# Designing a minibinder against an acyl-CoA thioesterase, one mutant at a time

The target is an acyl-CoA thioesterase from Alphaproteobacteria, and the sequence below may be only one domain of it. Enzymes of this family split acyl-CoA into a free fatty acid and coenzyme A. The binder is a 68-residue minibinder.

Everything here was computed: the structures are models, and each shift in binding is a prediction that nobody has checked at the bench.

Target sequence: MPADANPAGDIFGGWLMAHMDMAAGIVAARHCKGRAATVAVEAMKFLQPVRVGDEVSVYADLVQTGRTSMTIDVEAWRRDRTGDERSRVTQARFIFVALDAERRSRVIPRSESEDASNQSQ

Starting design: RRSIRELFLETYREAVPRGRPPVLHARLEEEEEDGERWLVIRYAVGIEDERGRLLDVREHVERYLLPR

Here is the predicted structure of the unmutated complex.
Amino acid sequence: MPADANPAGDIFGGWLMAHMDMAAGIVAARHCKGRAATVAVEAMKFLQPVRVGDEVSVYADLVQTGRTSMTIDVEAWRRDRTGDERSRVTQARFIFVALDAERRSRVIPRSESEDASNQSQ
Amino acid sequence: RRSIRELFLETYREAVPRGRPPVLHARLEEEEEDGERWLVIRYAVGIEDERGRLLDVREHVERYLLPR
């Protein structure tokens, strides 16, 4: 995967995408306390390339919980090794669905704090 | 022999009670050793403070031989 970086040092979007999906999947699985699968990736934008010499930061944030689904905003940022300024490389919205043992969609367990924050939905 | 996935999960479990999500950093470097070129990826997973500093860091390094 990273060995597929081109000779100019650009990193494949696939490497970055795999790490974004991994981060989002962990957030989803922990939130629904079980299996979750990616069902959609929306609004994918490759804003800047990642290059050898960069520091990349991946952030995953659960922004909405539906009955069986979870929406997770994922951002990747870069910073030059020599600089302190950061710029967004990629952003996307990942949609996960909680699954049961038969890989059918499953209702996500809710907590009292989640109920309070999600009452308008 | 921990994978980056396991480190991220471990960090996530510790981050949730603090209300701060974990962050995956990856520093991408090229190194030369004995005439060979290597892509070196230095992972750090932790919890980011308000200044962007990574706390409670768990590290992992991967190395890949590059063609010449």
């Amino acid at each position: 995967m990273p060995a597929d970086a081109n000779p100019a040092g650009d990193i494949f979007g696939g490497w970055l995408m795999a790490h974004m999906d991994m981060a989002a999947g962990i957030v989803a699985a922990r939130h629904c306390k079980g299996r979750a699968a990616t069902v959609a990736v929306e609004a994918m934008k490759f804003l800047q390339p990642v290059r050898v010499g960069d520091e990349v930061s991946v952030y995953a944030d659960l922004v909405q919980t539906g009955r069986t689904s979870m929406t997770i905003d994922v951002e990747a940022w870069r910073r030059d090794r020599t600089g302190d300024e950061r710029s967004r490389v990629t952003q996307a919205r990942f949609i996960f669905v909680a699954l049961d043992a038969e890989r059918r969609s499953r209702v996500i367990p809710r907590s009292e704090s989640e109920d309070a924050s999600n009452q308008s939905q | 022999r921990r994978s980056i996935r396991e480190l991220f999960l471990e960090t996530y479990r510790e981050a949730v009670p603090r209300g701060r999500p974990p962050v995956l950093h990856a520093r991408l470097e090229e190194e030369e050793e004995d005439g060979e070129r290597w892509l070196v990826i230095r992972y750090a997973v932790g919890i980011e403070d308000e200044r962007g500093r990574l706390l409670d860091v768990r590290e992992h390094v991967e190395r890949y031989l590059l063609p010449r």

In the starting model, the binder used two surfaces. Its first helix lay along a target helix, with binder R5, F8, L9 and Y12 meeting target M22, A23, I26, V27 and R30. Its first strand paired backbone to backbone with a target strand, L24 with V58, A26 with V56, and L28 with G53 and D54. Binder I41 and Y43, on the second strand, covered target W15, and Y43 also reached H19. At the edge, binder E48 hydrogen-bonded to target Y59.

Each mutant below was built on the best design so far and compared with it.

## 1. L9→F + L24→M + I41→Q + Y64→H

With L9→F + L24→M + I41→Q + Y64→H, the overall complex was predicted to be much more loosely bound, so the starting design was kept. Before the change, L9 sat against target I26 and R30, L24 against H19 and V58, I41 against W15, and Y64 against P2. The mutant could not be modelled with confidence, so its new contacts are unknown. Glutamine puts a polar group where greasy I41 had faced the W15 ring, which may have cost something, but four replacements came together and the blame can't be divided.

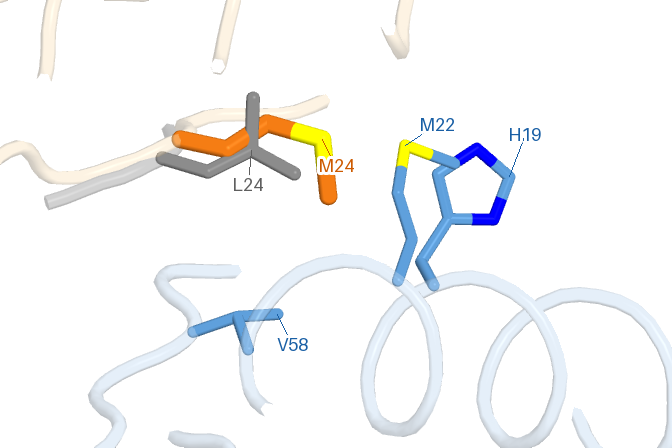
Close-up of L24→M, with the old side chain gray, the new one orange, and target residues H19, M22 and V58 blue. In every panel, a dashed line is a polar contact in that particular model; only those that persist from model to model count as bonds in the text.

## 2. R5→F

Versus the best design so far, R5→F was predicted to bind worse, and it was dropped. R5 is on the binder's first helix, where it lay against target M22 and I26. Phenylalanine is greasy too, so it might look like a natural partner for those two residues, but the model gave no trustworthy placement for it. One inference is that the site values arginine's mix of a long carbon chain and a charged, water-loving end, and phenylalanine has no charge.

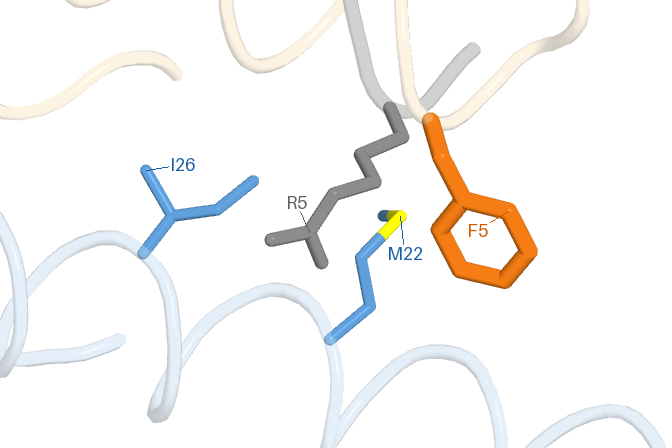
Close-up of R5→F, with target residues M22 and I26.

## 3. R5→M

Against the best design so far, R5→M likely lost on binding as well, and R5 stayed. The site is the same, beside target M22 and I26, but methionine is long and flexible where phenylalanine is a rigid ring. Again the new side chain could not be placed reliably. What the two failed replacements share is the loss of the positive charge, which fits the idea that grease alone is not enough here.

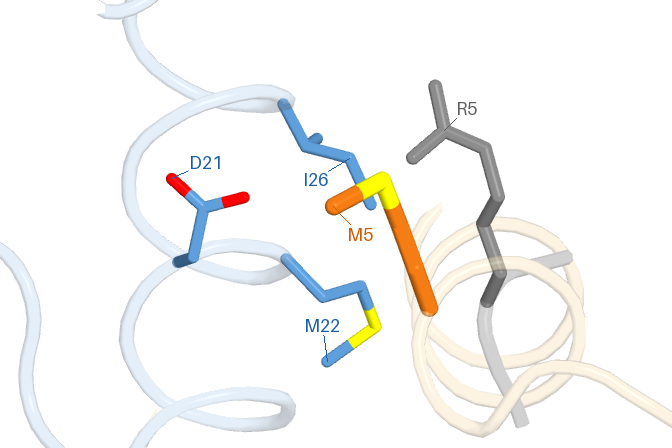
Close-up of R5→M, laid onto the earlier design's pose, with target residues D21, M22 and I26.

## 4. E29→N

In the presence of E29→N, predicted binding to the target appeared essentially unaffected, and the best design so far was left as it was. E29, on the binder's first strand, only grazed target V52. The asparagine grazed V52 and G53, while the neighboring binder residue R27 settled against target E55. A side chain with so little contact probably has little to lose, which would explain the tie.

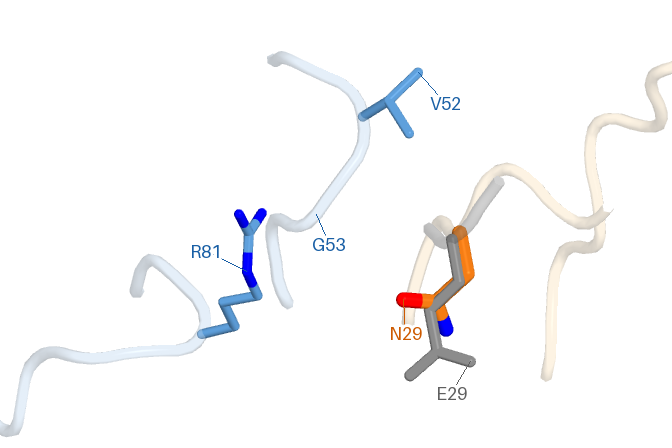
Close-up of E29→N, with target residues V52, G53 and R81.

## 5. A26→V

Carrying A26→V, the binder was probably weaker than the best design so far, so A26 was retained. This alanine is in the middle of the first strand. Its side chain rested on target W15 while its backbone paired with V56. Valine is somewhat bulkier and just as greasy, so the chemistry looks compatible on paper. No reliable pose came out of the model, and the contacts don't show why it fell behind.

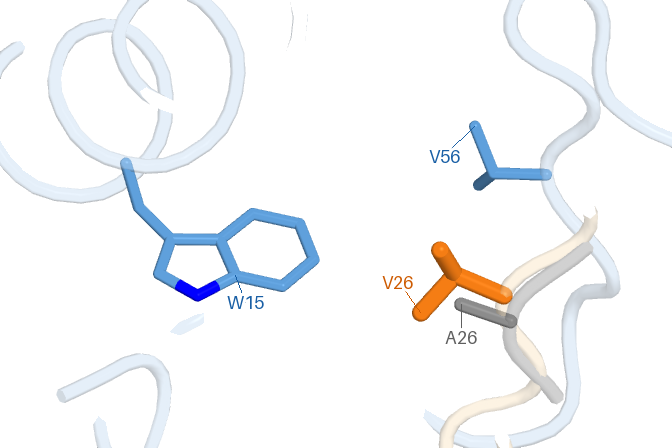
Close-up of A26→V, with target residues W15 and V56.

## 6. Y43→I

With Y43→I, the overall complex was predicted to be far more tightly bound, and this mutant became the best design so far. Y43, on the second strand, had leaned on target W15 and H19 and hydrogen-bonded to H19. I43 kept only the W15 contact. In exchange, binder I4 moved onto both W15 and H19, and binder P21 met V27, while L28 let go of W15 and Y64 let go of P2. A likely reason is that the smaller, fully greasy side chain left room for I4 to close over the same patch, which outweighed one lost hydrogen bond.

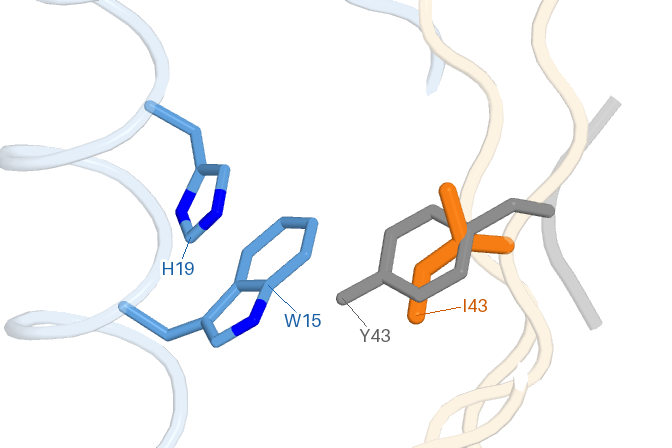
Close-up of Y43→I, with target residues W15 and H19.

## 7. E48→L

Versus the best design so far, E48→L was predicted to bind worse, and it was not carried forward. E48, near the end of the second strand, both touched target Y59 and hydrogen-bonded to it. L48 still lay against Y59 but, having no polar group, could not keep the hydrogen bond. Binder P21 also came away from target V27. The lost hydrogen bond is the simplest explanation.

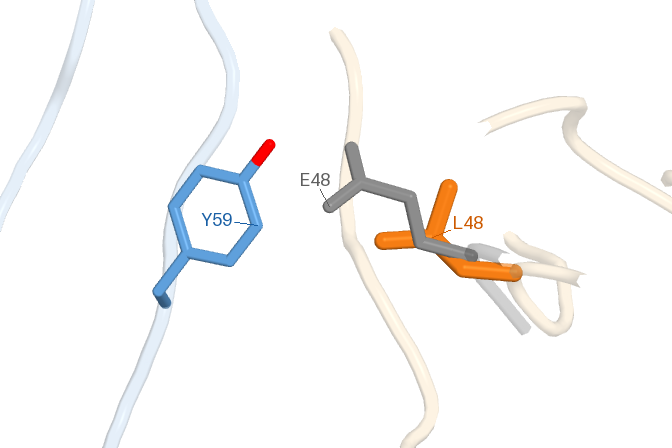
Close-up of E48→L, with target residue Y59.

## 8. L28→D

Against the best design so far, L28→D likely lost on binding, so L28 stayed. In this design L28 sat against target F12 and V50, with its backbone paired to G53 and D54. D28 kept F12 and the pairing with G53, and its side chain hydrogen-bonded to the G53 backbone, but V50 and the D54 pairing were gone. Nearby, binder I4, E30 and L39 picked up contacts with M22, A8 and F12, while H25 lost E55 and E30 lost V52. A negative charge is probably a poor match for the greasy surface of F12 and V50.

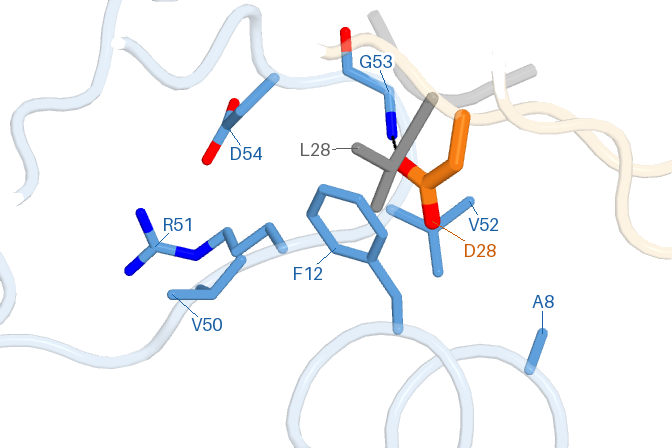
Close-up of L28→D, with target residues A8, F12, V50, R51, V52, G53 and D54.

## 9. Y12→W + P21→L + L39→Q + P67→V

In the presence of Y12→W + P21→L + L39→Q + P67→V, predicted binding to the target appeared strongly diminished, and none of the four was kept. Y12 had covered target I26, V27 and R30, P21 had met V27, L39 had nestled against A8 and I11, and P67 had touched P7. The mutant's pose was too uncertain to read. Polar glutamine in place of L39, between two greasy target residues, is a plausible cost, but nothing here separates it from the other three.

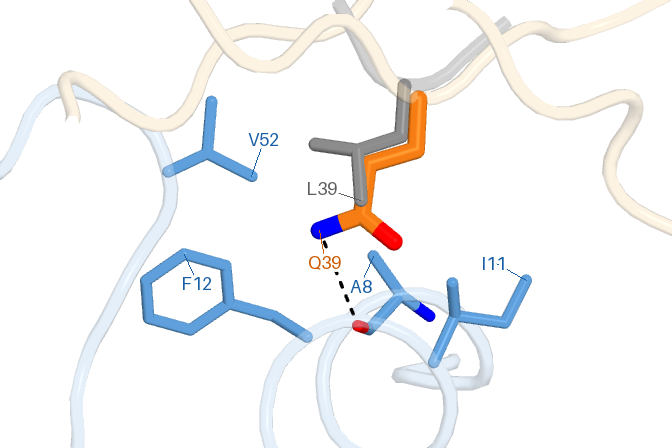
Close-up of L39→Q, with target residues A8, I11, F12 and V52.

## 10. F8→L + P22→V + L28→Y + E62→N

Carrying F8→L + P22→V + L28→Y + E62→N, the binder was probably a much weaker one than the best design so far, which therefore stood. F8 had covered target M22, A23 and I26. P22 had only skimmed V58, L28 had filled the spot by F12 and V50, and E62 had hydrogen-bonded to W15. No dependable pose was produced. Asparagine is shorter than glutamate and may not reach W15, though that is only one candidate among four simultaneous replacements.

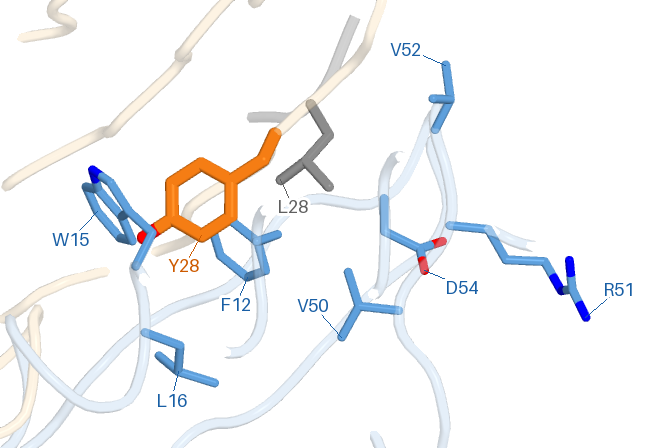
Close-up of L28→Y, laid onto the earlier design's pose, with target residues F12, W15, L16, V50, R51, V52 and D54.

## 11. I4→V

With I4→V, the overall complex was predicted to be about as tightly bound as before, so the best design so far did not change. I4, at the start of the first helix, had touched target W15 and H19. The slightly smaller valine held on to H19 but no longer reached W15. The change in size is small and the side chain is still greasy, which probably accounts for the tie.

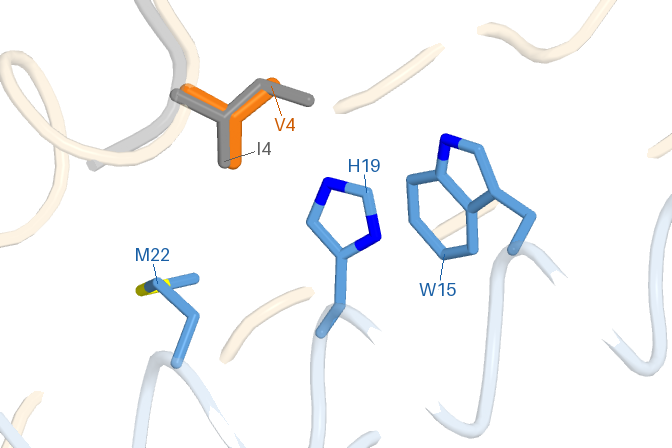
Close-up of I4→V, with target residues W15, H19 and M22.

## 12. P21→M

Versus the best design so far, P21→M was predicted to bind better, and it was carried forward. P21 is in the loop between the first helix and the first strand, and it had rested on target V27. M21 made only light contact with V27 and A60, and binder I4 lost its hold on W15. On contacts alone this looks like a step back, so they don't explain the gain. Methionine is more flexible than proline, which may have let the loop settle better.

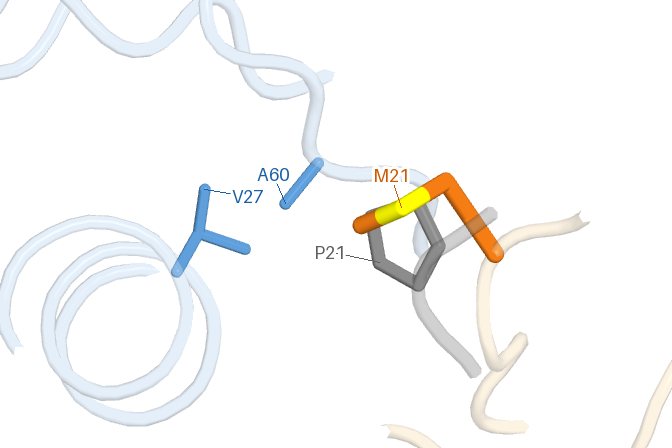
Close-up of P21→M, with target residues V27 and A60.

## 13. P22→L

Against the best design so far, P22→L likely lost on binding, and by a wide margin, so P22 was kept. The proline had merely skimmed target V58. L22 looked busier, lying against A23 with its backbone paired to A60, while binder I4 reached M22 and M21 reached Y59. The first helix paid for it: R5 lost I26 and L9 lost R30, although R13 also moved away from the like-charged R30. The larger side chain may have pushed the helix off its seat.

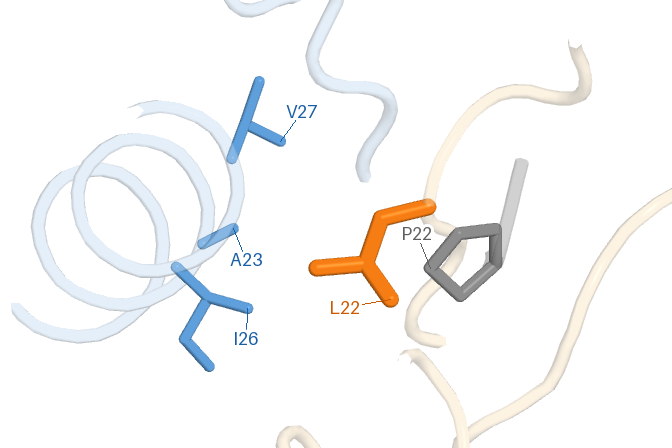
Close-up of P22→L, with target residues A23, I26 and V27.

## 14. F8→W + Y12→F + V23→I + L24→F

In the presence of F8→W + Y12→F + V23→I + L24→F, predicted binding to the target appeared greatly diminished, and the best design so far was retained. The strand held up. I23 swapped Y59 for A23 and A60 and gained backbone pairing with V58, and F24 kept all of L24's contacts with W15, H19 and V58. Binder R20 even formed a salt bridge with target D61. On the helix, however, W8 and F12 had no lasting contact where F8 and Y12 had covered M22, A23, I26, V27 and R30, and L9 let go as well. Losing that greasy helix contact is the likely cause, though no single replacement can be blamed.

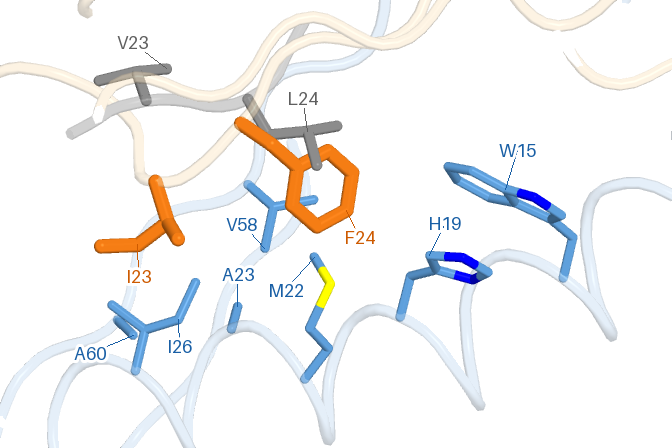
Close-up of L24→F and V23→I, with target residues W15, H19, M22, A23, I26, V58 and A60.

## 15. P22→L + L24→I + H25→L + E48→L

Carrying P22→L + L24→I + H25→L + E48→L, the binder was probably stronger than the best design so far, and it took over that place. The whole pose shifted. L22 now lay on target S57 and Y59, and I24 kept H19, V58 and its backbone pairing, trading W15 for M22 and A23. L25 gave up H25's hydrogen bond to S57, and L48 only brushed R30. Binder L7 reached E55, while I4 and R5 lost their contacts with H19, M22 and I26, and binder R1 and R2 ended up near like-charged R81 and R79. Better greasy contact from L22 and I24 may explain the gain, but the four can't be separated. P22→L and E48→L had each lost when tried alone, in the earlier pose.

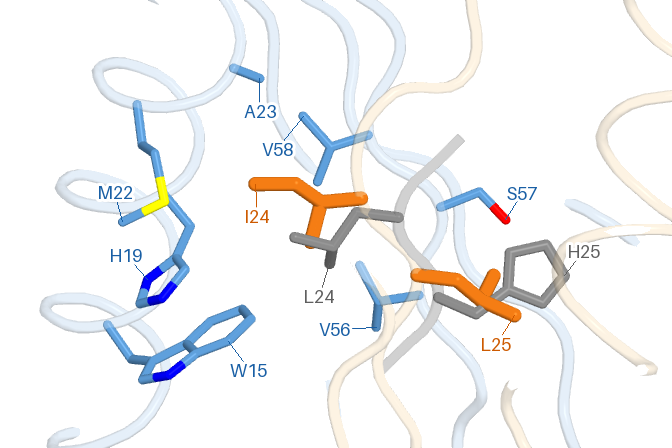
Close-up of L24→I and H25→L, with target residues W15, H19, M22, A23, V56, S57 and V58.

## 16. A26→L

With A26→L, the overall complex was predicted to be about as tightly bound, and A26 was kept. L26 held W15 and the backbone pairing with V56, and added side-chain contact with H19 and V56. Elsewhere, binder L28 gained W15, but I43 lost W15, L39 lost I11 and I41 lost F12. The gains and losses probably cancelled out. Leucine is larger than the valine that did worse here in the starting design, so bulk alone doesn't explain this position.

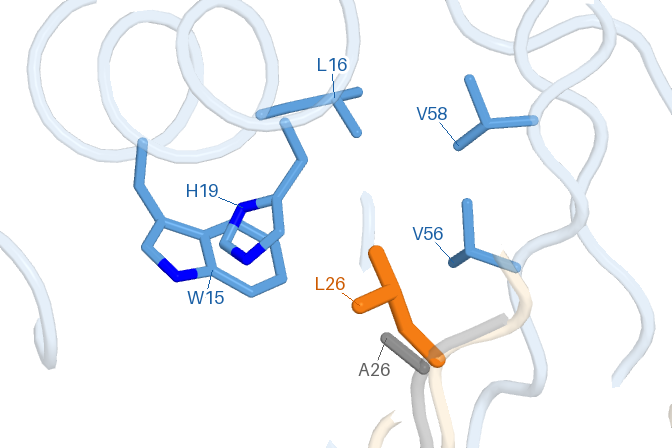
Close-up of A26→L, with target residues W15, L16, H19, V56 and V58.

## 17. L22→F + I24→G + G46→P + Y64→F

Versus the best design so far, L22→F + I24→G + G46→P + Y64→F was predicted to bind worse, and it was set aside. F22 kept L22's contacts with S57 and Y59, and position 46 touched nothing before or after. F64 kept I11 but lost W15. G24 kept its backbone pairing with V58 but, with no side chain, gave up H19, M22, A23 and V58. That lost greasy contact is the likeliest cost, although the replacements were not tested separately.

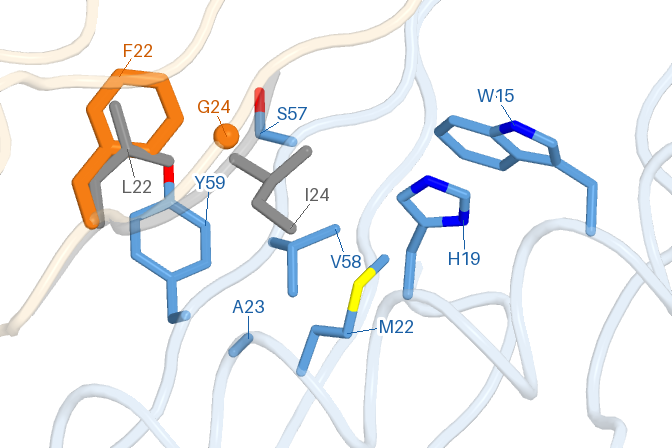
Close-up of I24→G and L22→F, with target residues W15, H19, M22, A23, S57, V58 and Y59.

## The design that came out ahead

The overall best was the fifteenth mutant, which carries Y43→I, P21→M, P22→L, L24→I, H25→L and E48→L. It was predicted to bind far better than the starting design.

Final design: RRSIRELFLETYREAVPRGRMLVILARLEEEEEDGERWLVIRIAVGILDERGRLLDVREHVERYLLPR

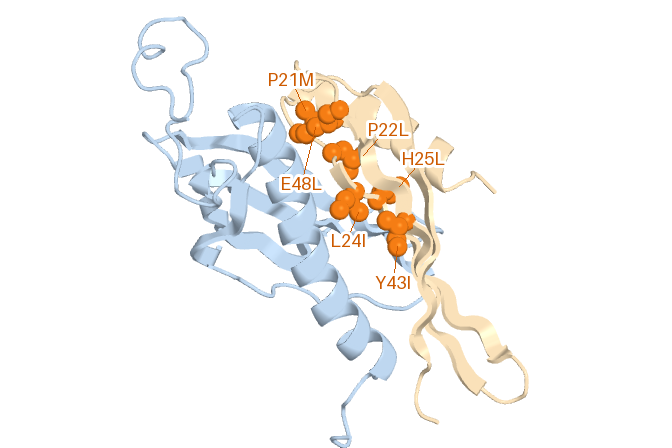
The whole final complex, target pale blue and binder pale orange, with the side chains that differ from the start shown as orange spheres.

## What this target wants from a binder

The predictions favor a strand that pairs with target residues 53 to 58 and presents greasy side chains to the helix residues around W15. In the final model, binder I24 covers H19, M22, A23 and V58, A26 and I43 sit on W15, L28 fills the spot by F12 and V50, and L39 and I41 continue the patch over A8, I11, F12 and W15.

The clearest single lesson is position 43, where isoleucine was strongly favored over tyrosine despite a lost hydrogen bond. Position 28 favors leucine over aspartate. Position 26 is best left as alanine, since valine did worse and leucine gained nothing. Glutamine at 39 or 41 and glycine at 24 appeared only in losing combinations, so avoiding them is sensible but unproven.

Charge seems to belong at the rim. In the final model, binder R20 pairs with D61 and E75, R27 with E55, and E14 with R86, while E62 hydrogen-bonds to W15. Extra arginines near target R79 and R81 look undesirable, though that was never tested directly.

The loop before the first strand favors methionine at 21. Leucine at 22 and at 48 depends on context: each lost alone, yet both are part of the winning combination. The preference for arginine at 5 comes from the earlier pose and may not hold in the final one, where R5 no longer touches the target. When a pose shifts, old lessons need testing again.